# Mutating a nanobody against the Lj965 prophage protein

The target is the Lj965 prophage protein from Leuconostoc, or possibly one domain of it.

Target sequence: MSNQQLFTQLKQLAKLVEGNSVTVPAFSKESRTLLKDKATRNSKFDLIINKKGHRNKDIFSLVIMSSNYPDKIMMRLDYSGSSHKGVETPHVHIFDEQHDFGSKAISLQNLSSIMINQYMDALTWFLKENSVDMSGVQIQETIV

The binder is a 112-residue nanobody, numbered sequentially rather than by an antibody scheme.

Starting design: EVQLVESGGGLVQAGGSLRLSCVASGIDLSDYGMAWYRQPPGNERDWVATIIFDTTDYADSVKGRFTVSRDNAKNTLYLQMNSLEPEDTATYYCWDYWHRIWGQGTLVTVSS

Backbone model:
């Protein structure tokens, strides 16, 4: 199976949120949520939501990882922070072969059919783009 | 130009410890995901450990024995290897997910 075929299969697998809850962390923290493959028992994914700034920057970033993907990281969304290769935030890095394994930044608004006005819009897009079943899922924001 | 340089490999007896270092230049280590891979003699590269933000993950074969960490002030990624076994013998590489670059590697040899 080619790397591109594997990436596409993993991206399209229906994923369930462990515990039916996604926690958006407090300022300067991160969270890790387990996603499990609805169809196969051996495909596990981790959703990382990061609000840890570096050198006093405000950061909101999302990563999805798979233990079944050789590069581990499948997709990263940076909602805020510095431009990357001339593409301002919010932008997305896709770690498939077509996108040179994450080296390209793509403006999120160019990928999303919905208007992205706040980080919750980006989170919603990210989860749906990666085939996460949000039925009955609570998104919990942590207040400082 | 982005560059990764590994160091700290060597010959060690089974049960021993080593700490590998990977110094990055041309990138800010704190902004990118990084990993350690290893290539045993005559075999393909295997994933060892990943660090993204503060989240770490490990291959089952090294979990509990190896620890990945970083020092943002020194722009350096570390791999602490404890309780080394002969099957840990490999060339160890650090990897930058963003730029998709490898270092030249550092050889670890674990003798019986």
């Amino acid at each position: 199976m080619s790397n591109q075929q594997l990436f596409t299969q993993l991206k399209q697998l229906a994923k369930l949120v462990e515990g039916n809850s996604v926690t958006v962390p407090a300022f300067s923290k991160e969270s890790r949520t387990l996603l499990k493959d609805k169809a196969t028992r051996n495909s596990k994914f981790d959703l990382i939501i990061n609000k840890k700034g570096h050198r006093n920057k405000d950061i909101f970033s999302l990563v999805i990882m798979s233990s079944n993907y050789p590069d581990k990281i499948m997709m990263r969304l940076d909602y805020s922070g510095s431009s990357h290769k001339g593409v301002e935030t919010p932008h997305v890095h896709i770690f498939d072969e077509q996108h040179d394994f994450g080296s390209k930044a793509i403006s999120l608004q160019n990928l999303s059919s919905i208007m992205i006005n706040q980080y919750m819009d980006a989170l919603t897009w990210f989860l749906k783009e990666n085939s996460v079943d949000m039925s009955g899922v609570q998104i919990q924001e942590t207040i400082v | 130009e982005v560059q990764l340089v590994e160091s700290g490999g060597g010959l060690v007896q089974a049960g021993g410890s080593l700490r590998l270092s990977c110094v990055a230049s041309g990138i800010d280590l704190s902004d990118y995901g990084m990993a350690w891979y290893r290539q045993p003699p005559g075999n393909e590269r295997d994933w060892v450990a990943t660090i993204i933000f503060d989240t770490t993950d490990y291959a089952d074969s090294v979990k509990g024995r190896f620890t990945v960490s970083r020092d943002n002030a020194k722009n350096t990624l570390y791999l602490q290897m404890n309780s080394l076994e002969p099957e840990d013998t490999a060339t160890y590489y650090c990897w930058d997910y963003w730029h998709r670059i490898w270092g030249q590697g550092t050889l670890v040899t674990v003798s019986s």

The site spans target strands bearing Arg32, Ile48, Val63, Met65 and Arg76, and loops bearing Asp71, Ile73 and Phe95. All structures and binding effects described here are computed, and none is measured. Every mutation is in the binder, and each mutant is compared with its parent, the best design so far.

## p.Thr55His

Thr55 in CDR2 hydrogen-bonds to target Glu30 through both backbone and side chain, and lies against target Arg32 and Ile48. The mutant should bind about as well as the parent, which stays. Histidine keeps the packing and backbone bond, so the lost side-chain bond seems dispensable.

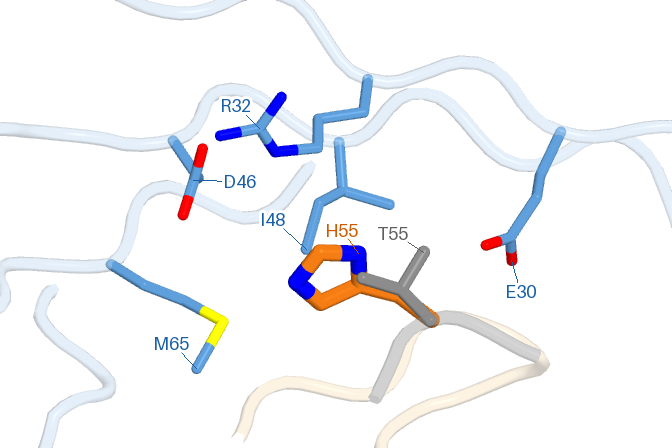
p.Thr55His near target Glu30, Arg32 and Ile48, with the old side chain gray, the new one orange and target residues blue. Dashes in these pictures mark polar contacts in a single prediction; the description keeps to bonds found in a majority of the models.

## p.Phe53Trp/p.Tyr97Trp

Phe53 in CDR2 covers target Ile48, Asn50, Ser61, Val63 and Arg76. Tyr97 in CDR3 hydrogen-bonds to the target's Asp71 backbone and contacts that residue, Ile73 and Phe95. Predicted binding deteriorates, and the parent stays. Trp53 loses target Arg76, while Trp97 gains target Lys72 but gives up Phe95 and the hydrogen bond. Either larger ring could be a poor fit.

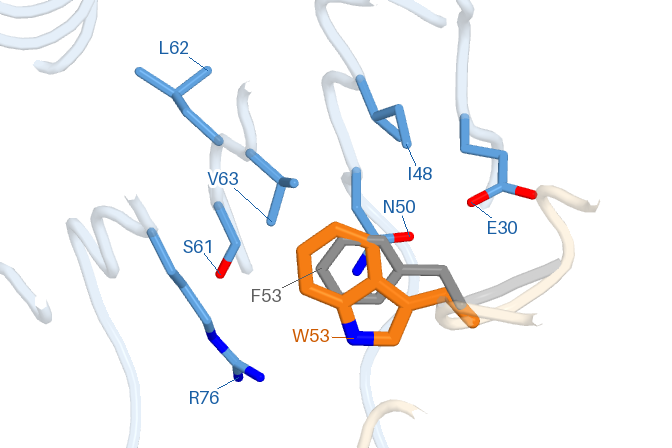
p.Phe53Trp beside target Ile48, Asn50, Val63 and Arg76.

## p.Asp31Ser/p.Tyr97Ser

Asp31 in CDR1 bonds through its backbone to target Arg76, and Tyr97 spans target Asp71, Ile73 and Phe95. Modelled binding trails that of the parent, so neither mutation is kept. Ser31 preserves the backbone bond, but Ser97 only grazes the target, and binder Asp57 loses its salt bridges. The missing ring is a plausible cause, though it is not tested alone.

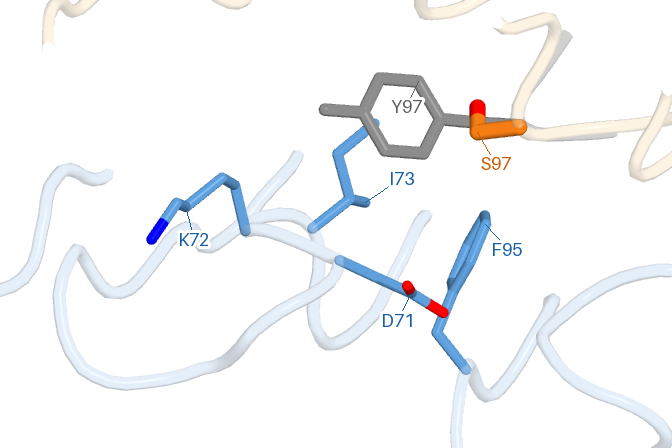
p.Tyr97Ser facing target Asp71, Ile73 and Phe95.

## p.Gly33Ala/p.Phe53Thr

Gly33 in CDR1 merely brushes target Arg76, whereas Phe53 lies across the strand surface around target Ile48 and Val63. The pair appears to improve predicted binding, and this mutant becomes the parent. The binder shifts: Ala33 meets target Phe95, Thr53 retains only a faint contact with target Arg76, and binder Ile52 settles against that arginine. A smaller residue at 53 may permit a better seating, or the added methyl at 33 may favor it; their effects cannot be separated.

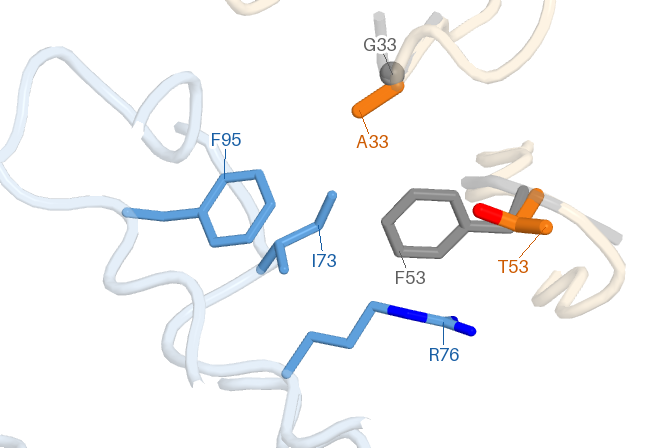
p.Gly33Ala/p.Phe53Thr near target Ile73, Arg76 and Phe95, with the old binder laid onto the new pose.

## p.Thr53Tyr/p.Asp54Ser

Both CDR2 residues make only glancing contact, Thr53 with target Arg76 and Asp54 with target Asn50 and Lys52. The mutant is a weaker predicted binder than the parent and is dropped. Tyr53 hydrogen-bonds to target Arg76 and Ser54 to target Glu30, but the binder moves, pulling Ala33 off target Phe95 and Ile52 off target Arg76. The new bonds apparently do not repay the lost packing.

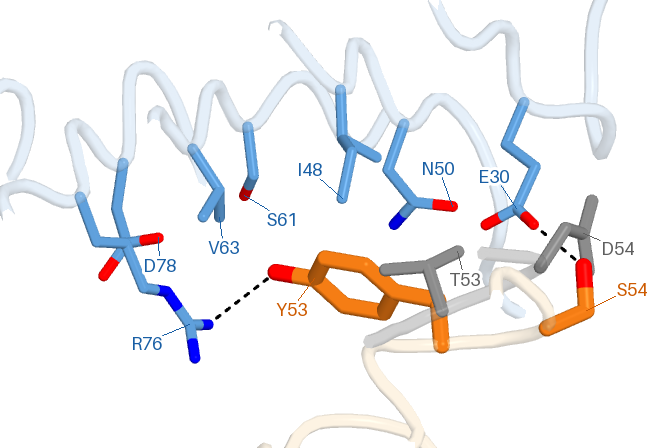
p.Thr53Tyr/p.Asp54Ser near target Glu30, Asn50 and Arg76, with the old binder laid onto the new pose.

## p.Thr50Tyr

Thr50 in CDR2 rests against target Met65 and Ile73. The mutant should bind far less tightly than the parent, which stays. No reliable binding arrangement emerges, so its contacts are unknown. The ring is probably too large for the space that threonine fills.

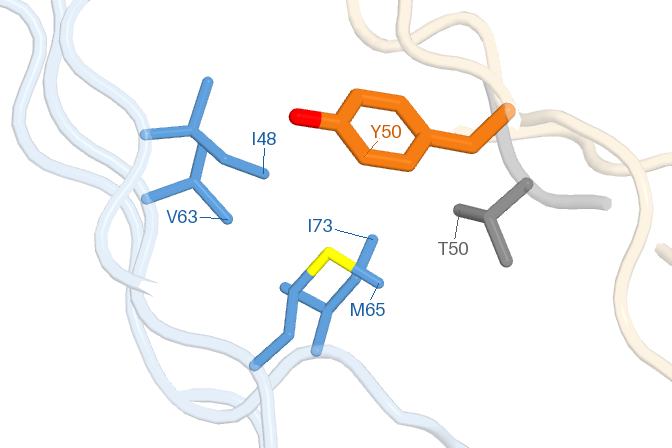
p.Thr50Tyr beside target Met65 and Ile73.

## p.Asp57Tyr

Asp57 in CDR2 forms a salt bridge with target Arg32, but it also sits close to the negative charge of target Asp46 and against hydrophobic Ile48 and Met65. Predicted binding improves greatly, making this mutant the parent. The binder repositions, with Tyr57 lying on target Ile48 and Val63 and hydrogen-bonding to target Arg76. The gain likely comes from removing an awkwardly placed charge and supplying a ring for the nonpolar patch, tipped with a hydroxyl for the arginine.

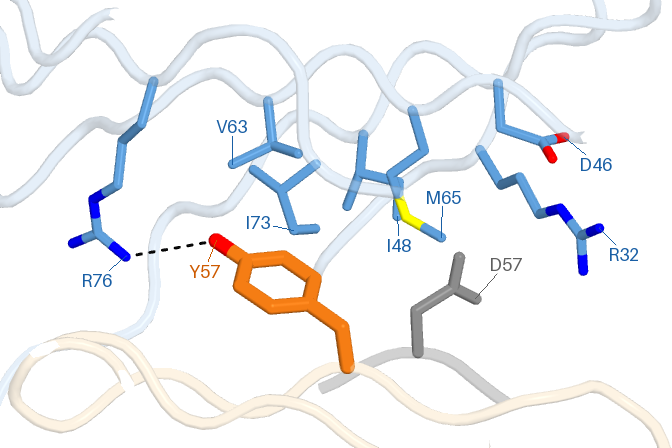
p.Asp57Tyr among target Arg32, Asp46, Ile48, Val63 and Arg76.

## p.Arg100Lys

Arg100 in CDR3 pairs with target Asp71 in a salt bridge and leans on target Phe101. Modelled binding falls far behind that of the parent, so arginine stays. The mutant cannot be placed on the target with confidence. Positive charge alone seems insufficient: arginine's longer reach and flat guanidinium group may be needed to engage both the carboxylate and the ring.

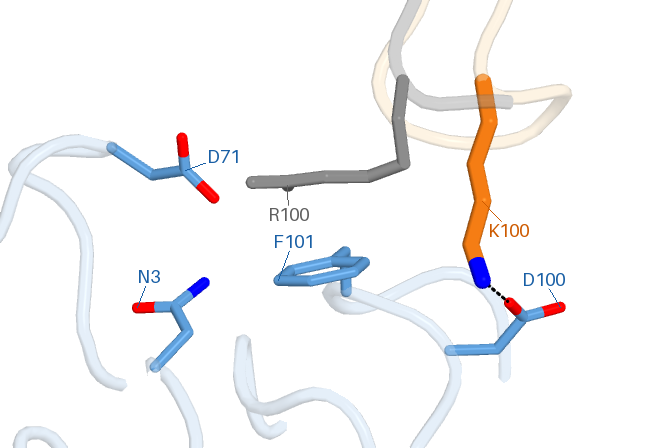
p.Arg100Lys near target Asp71 and Phe101.

## p.Thr53Asp/p.Tyr57Lys

Thr53 skims target Arg76, while Tyr57 bonds to it and covers target Ile48 and Val63. The pair appears to impair predicted binding severely and is discarded. No dependable complex is obtained. Lys57 would put a positive charge by a hydrophobic patch and an arginine, a likely mismatch, although Asp53 may contribute.

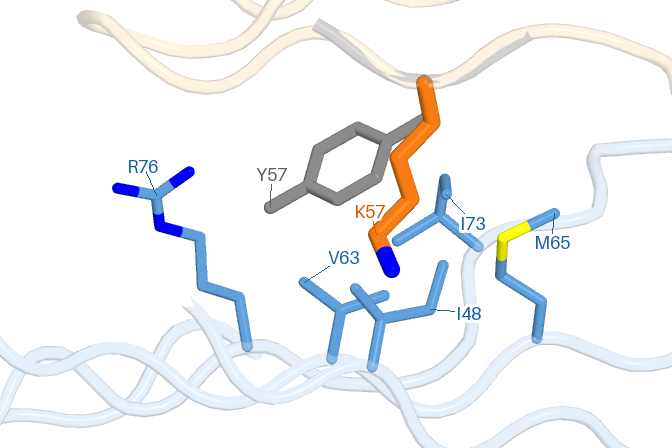
p.Tyr57Lys near target Ile48, Val63 and Arg76, with the mutant laid onto the parent's pose.

## p.Asp31Asn

In this parent, Asp31 only just reaches target His84. The mutant is a weaker predicted binder, so aspartate stays. Asn31 makes no consistent contact, and losing so faint a touch hardly explains the result. Longer-range attraction between aspartate and nearby target Lys85 is one possibility.

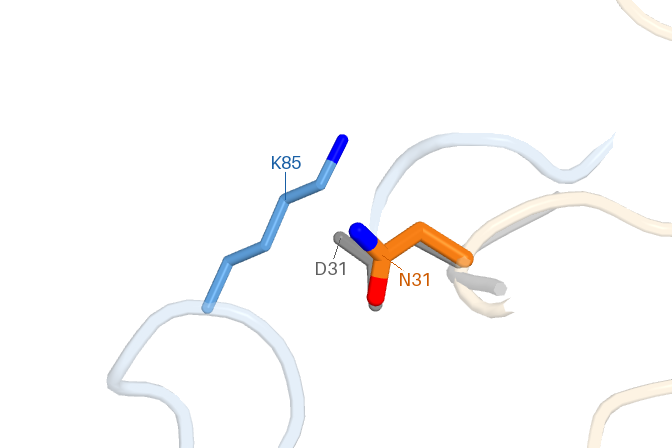
p.Asp31Asn near target Lys85.

## p.Tyr57Phe

Tyr57 sets its ring on target Ile48 and Val63 and its hydroxyl against target Arg76. The mutant should bind much less tightly than the parent and is not kept. Phe57 holds the hydrophobic contacts and adds target Met65, but the hydrogen bond is gone, and binder Tyr97 leaves target Phe95. Since only the hydroxyl is removed, its bond to the arginine probably helps anchor the interface.

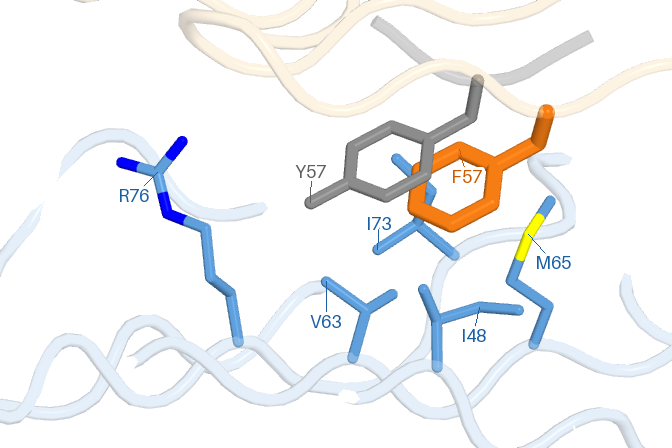
p.Tyr57Phe beside target Ile48, Val63, Met65 and Arg76.

## p.Ile52Val/p.Thr53Tyr

Ile52 in CDR2 nestles against target Ile73 and Arg76 and bonds to the latter through its backbone; Thr53 lightly touches the same arginine. Predicted binding deteriorates sharply, and the parent stays. Val52 loses target Ile73 and the backbone bond, Tyr53 reaches target His84 and His93, and binder Tyr57 slips off target Ile48. Shortening one side chain or enlarging the other may unseat CDR2.

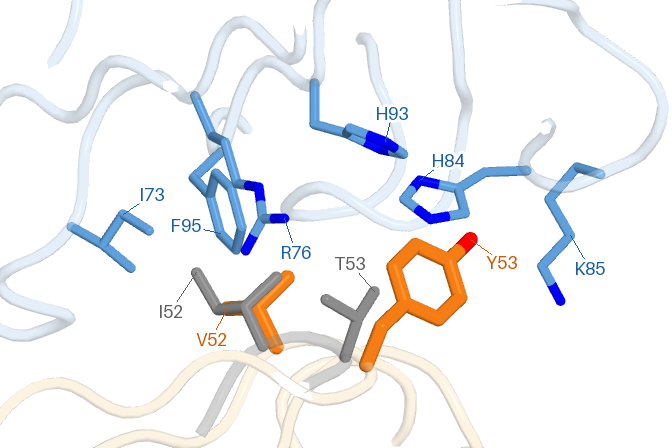
p.Ile52Val/p.Thr53Tyr among target Ile73, Arg76, His84 and His93.

## p.Ser30Asp/p.Arg100Lys

Ser30 in CDR1 has no lasting contact with the target, while Arg100 engages target Asp71 and Phe101. Modelled binding trails the parent's by a wide margin, so neither mutation is kept. The binder shifts, Asp30 remains unengaged, and Lys100 touches target Phe101 without forming the salt bridge. Lysine alone already causes a large predicted loss, so it probably accounts for this one.

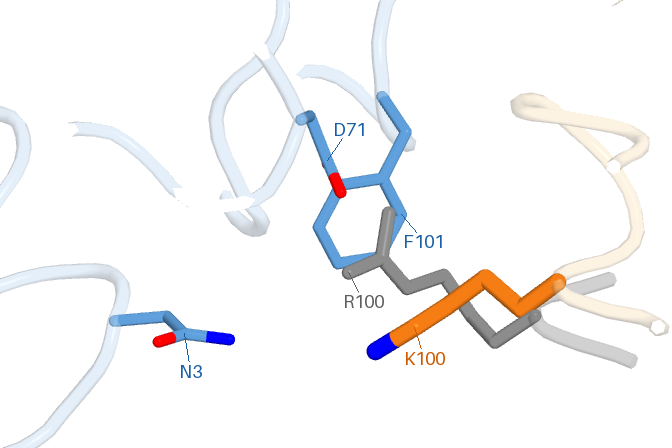
p.Arg100Lys, in the double mutant, near target Asp71 and Phe101.

## p.Ala33Asp/p.Thr50Phe

Ala33 contacts target Phe95, and Thr50 contacts target Ile73. The pair appears to impair predicted binding heavily, leaving the parent in place. Asp33 forms a salt bridge with target Arg76 and Phe50 still meets target Ile73, but the binder is displaced. Two hydrogen bonds break, from binder Tyr57 to target Arg76 and from framework Tyr37 to the target's Pro70 backbone. Aspartate may compete for the arginine, and a ring at 50 may again be too bulky.

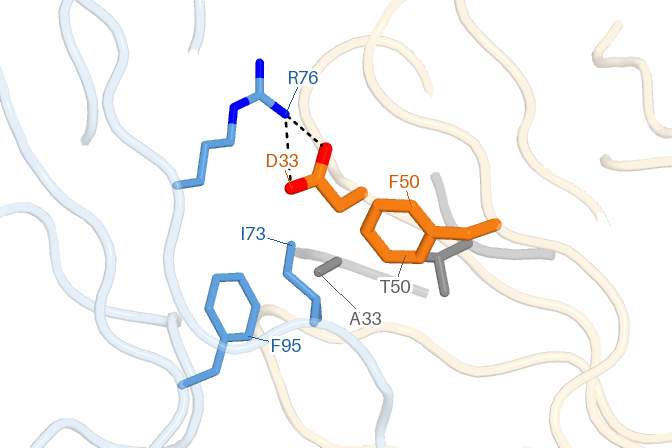
p.Ala33Asp/p.Thr50Phe near target Ile73, Arg76 and Phe95.

## p.Thr55Asn/p.Tyr97Phe

Thr55 now grazes target Asn50 and Arg76, while Tyr97 bonds to the target's Asp71 backbone and lies against that residue and Phe95. The mutant is a far weaker predicted binder, and the parent stays. Phe97 keeps the packing without the hydrogen bond, and Asn55 gains a bond to target Arg76. The missing hydroxyl is a likely cause, though Asn55 could also disturb the arginine's surroundings.

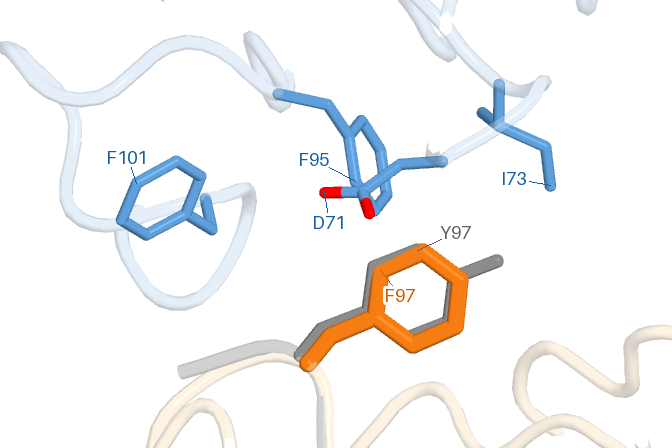
p.Tyr97Phe beside target Asp71, Ile73 and Phe95.

## The best design

The best design carries p.Gly33Ala/p.Phe53Thr/p.Asp57Tyr. It is predicted to bind far better than the starting design, and its interface is modelled with confidence.

Final sequence: EVQLVESGGGLVQAGGSLRLSCVASGIDLSDYAMAWYRQPPGNERDWVATIITDTTYYADSVKGRFTVSRDNAKNTLYLQMNSLEPEDTATYYCWDYWHRIWGQGTLVTVSS

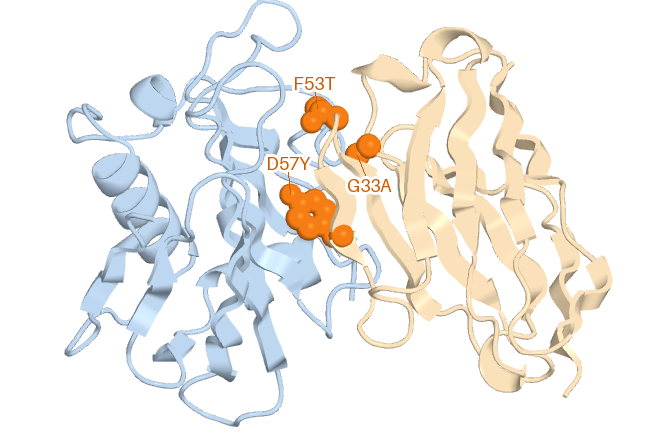
The final complex, with the target pale blue, the binder pale orange and side chains that differ from the start as orange spheres.

## What this target wants from a binder

The predictions most clearly favor tyrosine at binder position 57, covering target Ile48 and Val63 while bonding to Arg76, and arginine at 100, engaging target Asp71 and Phe101. They also favor tyrosine at 97, which bonds to the target's Asp71 backbone, although that position is only ever mutated alongside another.

Around these anchors, compact side chains are preferred: Thr50 and Ile52 against target Ile73, Ala33 against target Phe95, and a small residue such as threonine at 53. Of these, only position 50 is tested alone. Binder Asp31 is worth retaining despite its faint contact.

The framework contributes too, though it is never mutated. Binder Tyr37 bonds to the target's Pro70 backbone, binder Trp47 lies against target Met65 and Lys72, and binder Asp60 and Lys63 form salt bridges with target Arg32 and Glu30, respectively.

The predictions argue against rings at 50, charge or a ring without a hydroxyl at 57, and lysine at 100, and more tentatively against bulk at 53. They also discourage adding polar contacts that displace the existing packing and hydrogen bonds around target Arg76.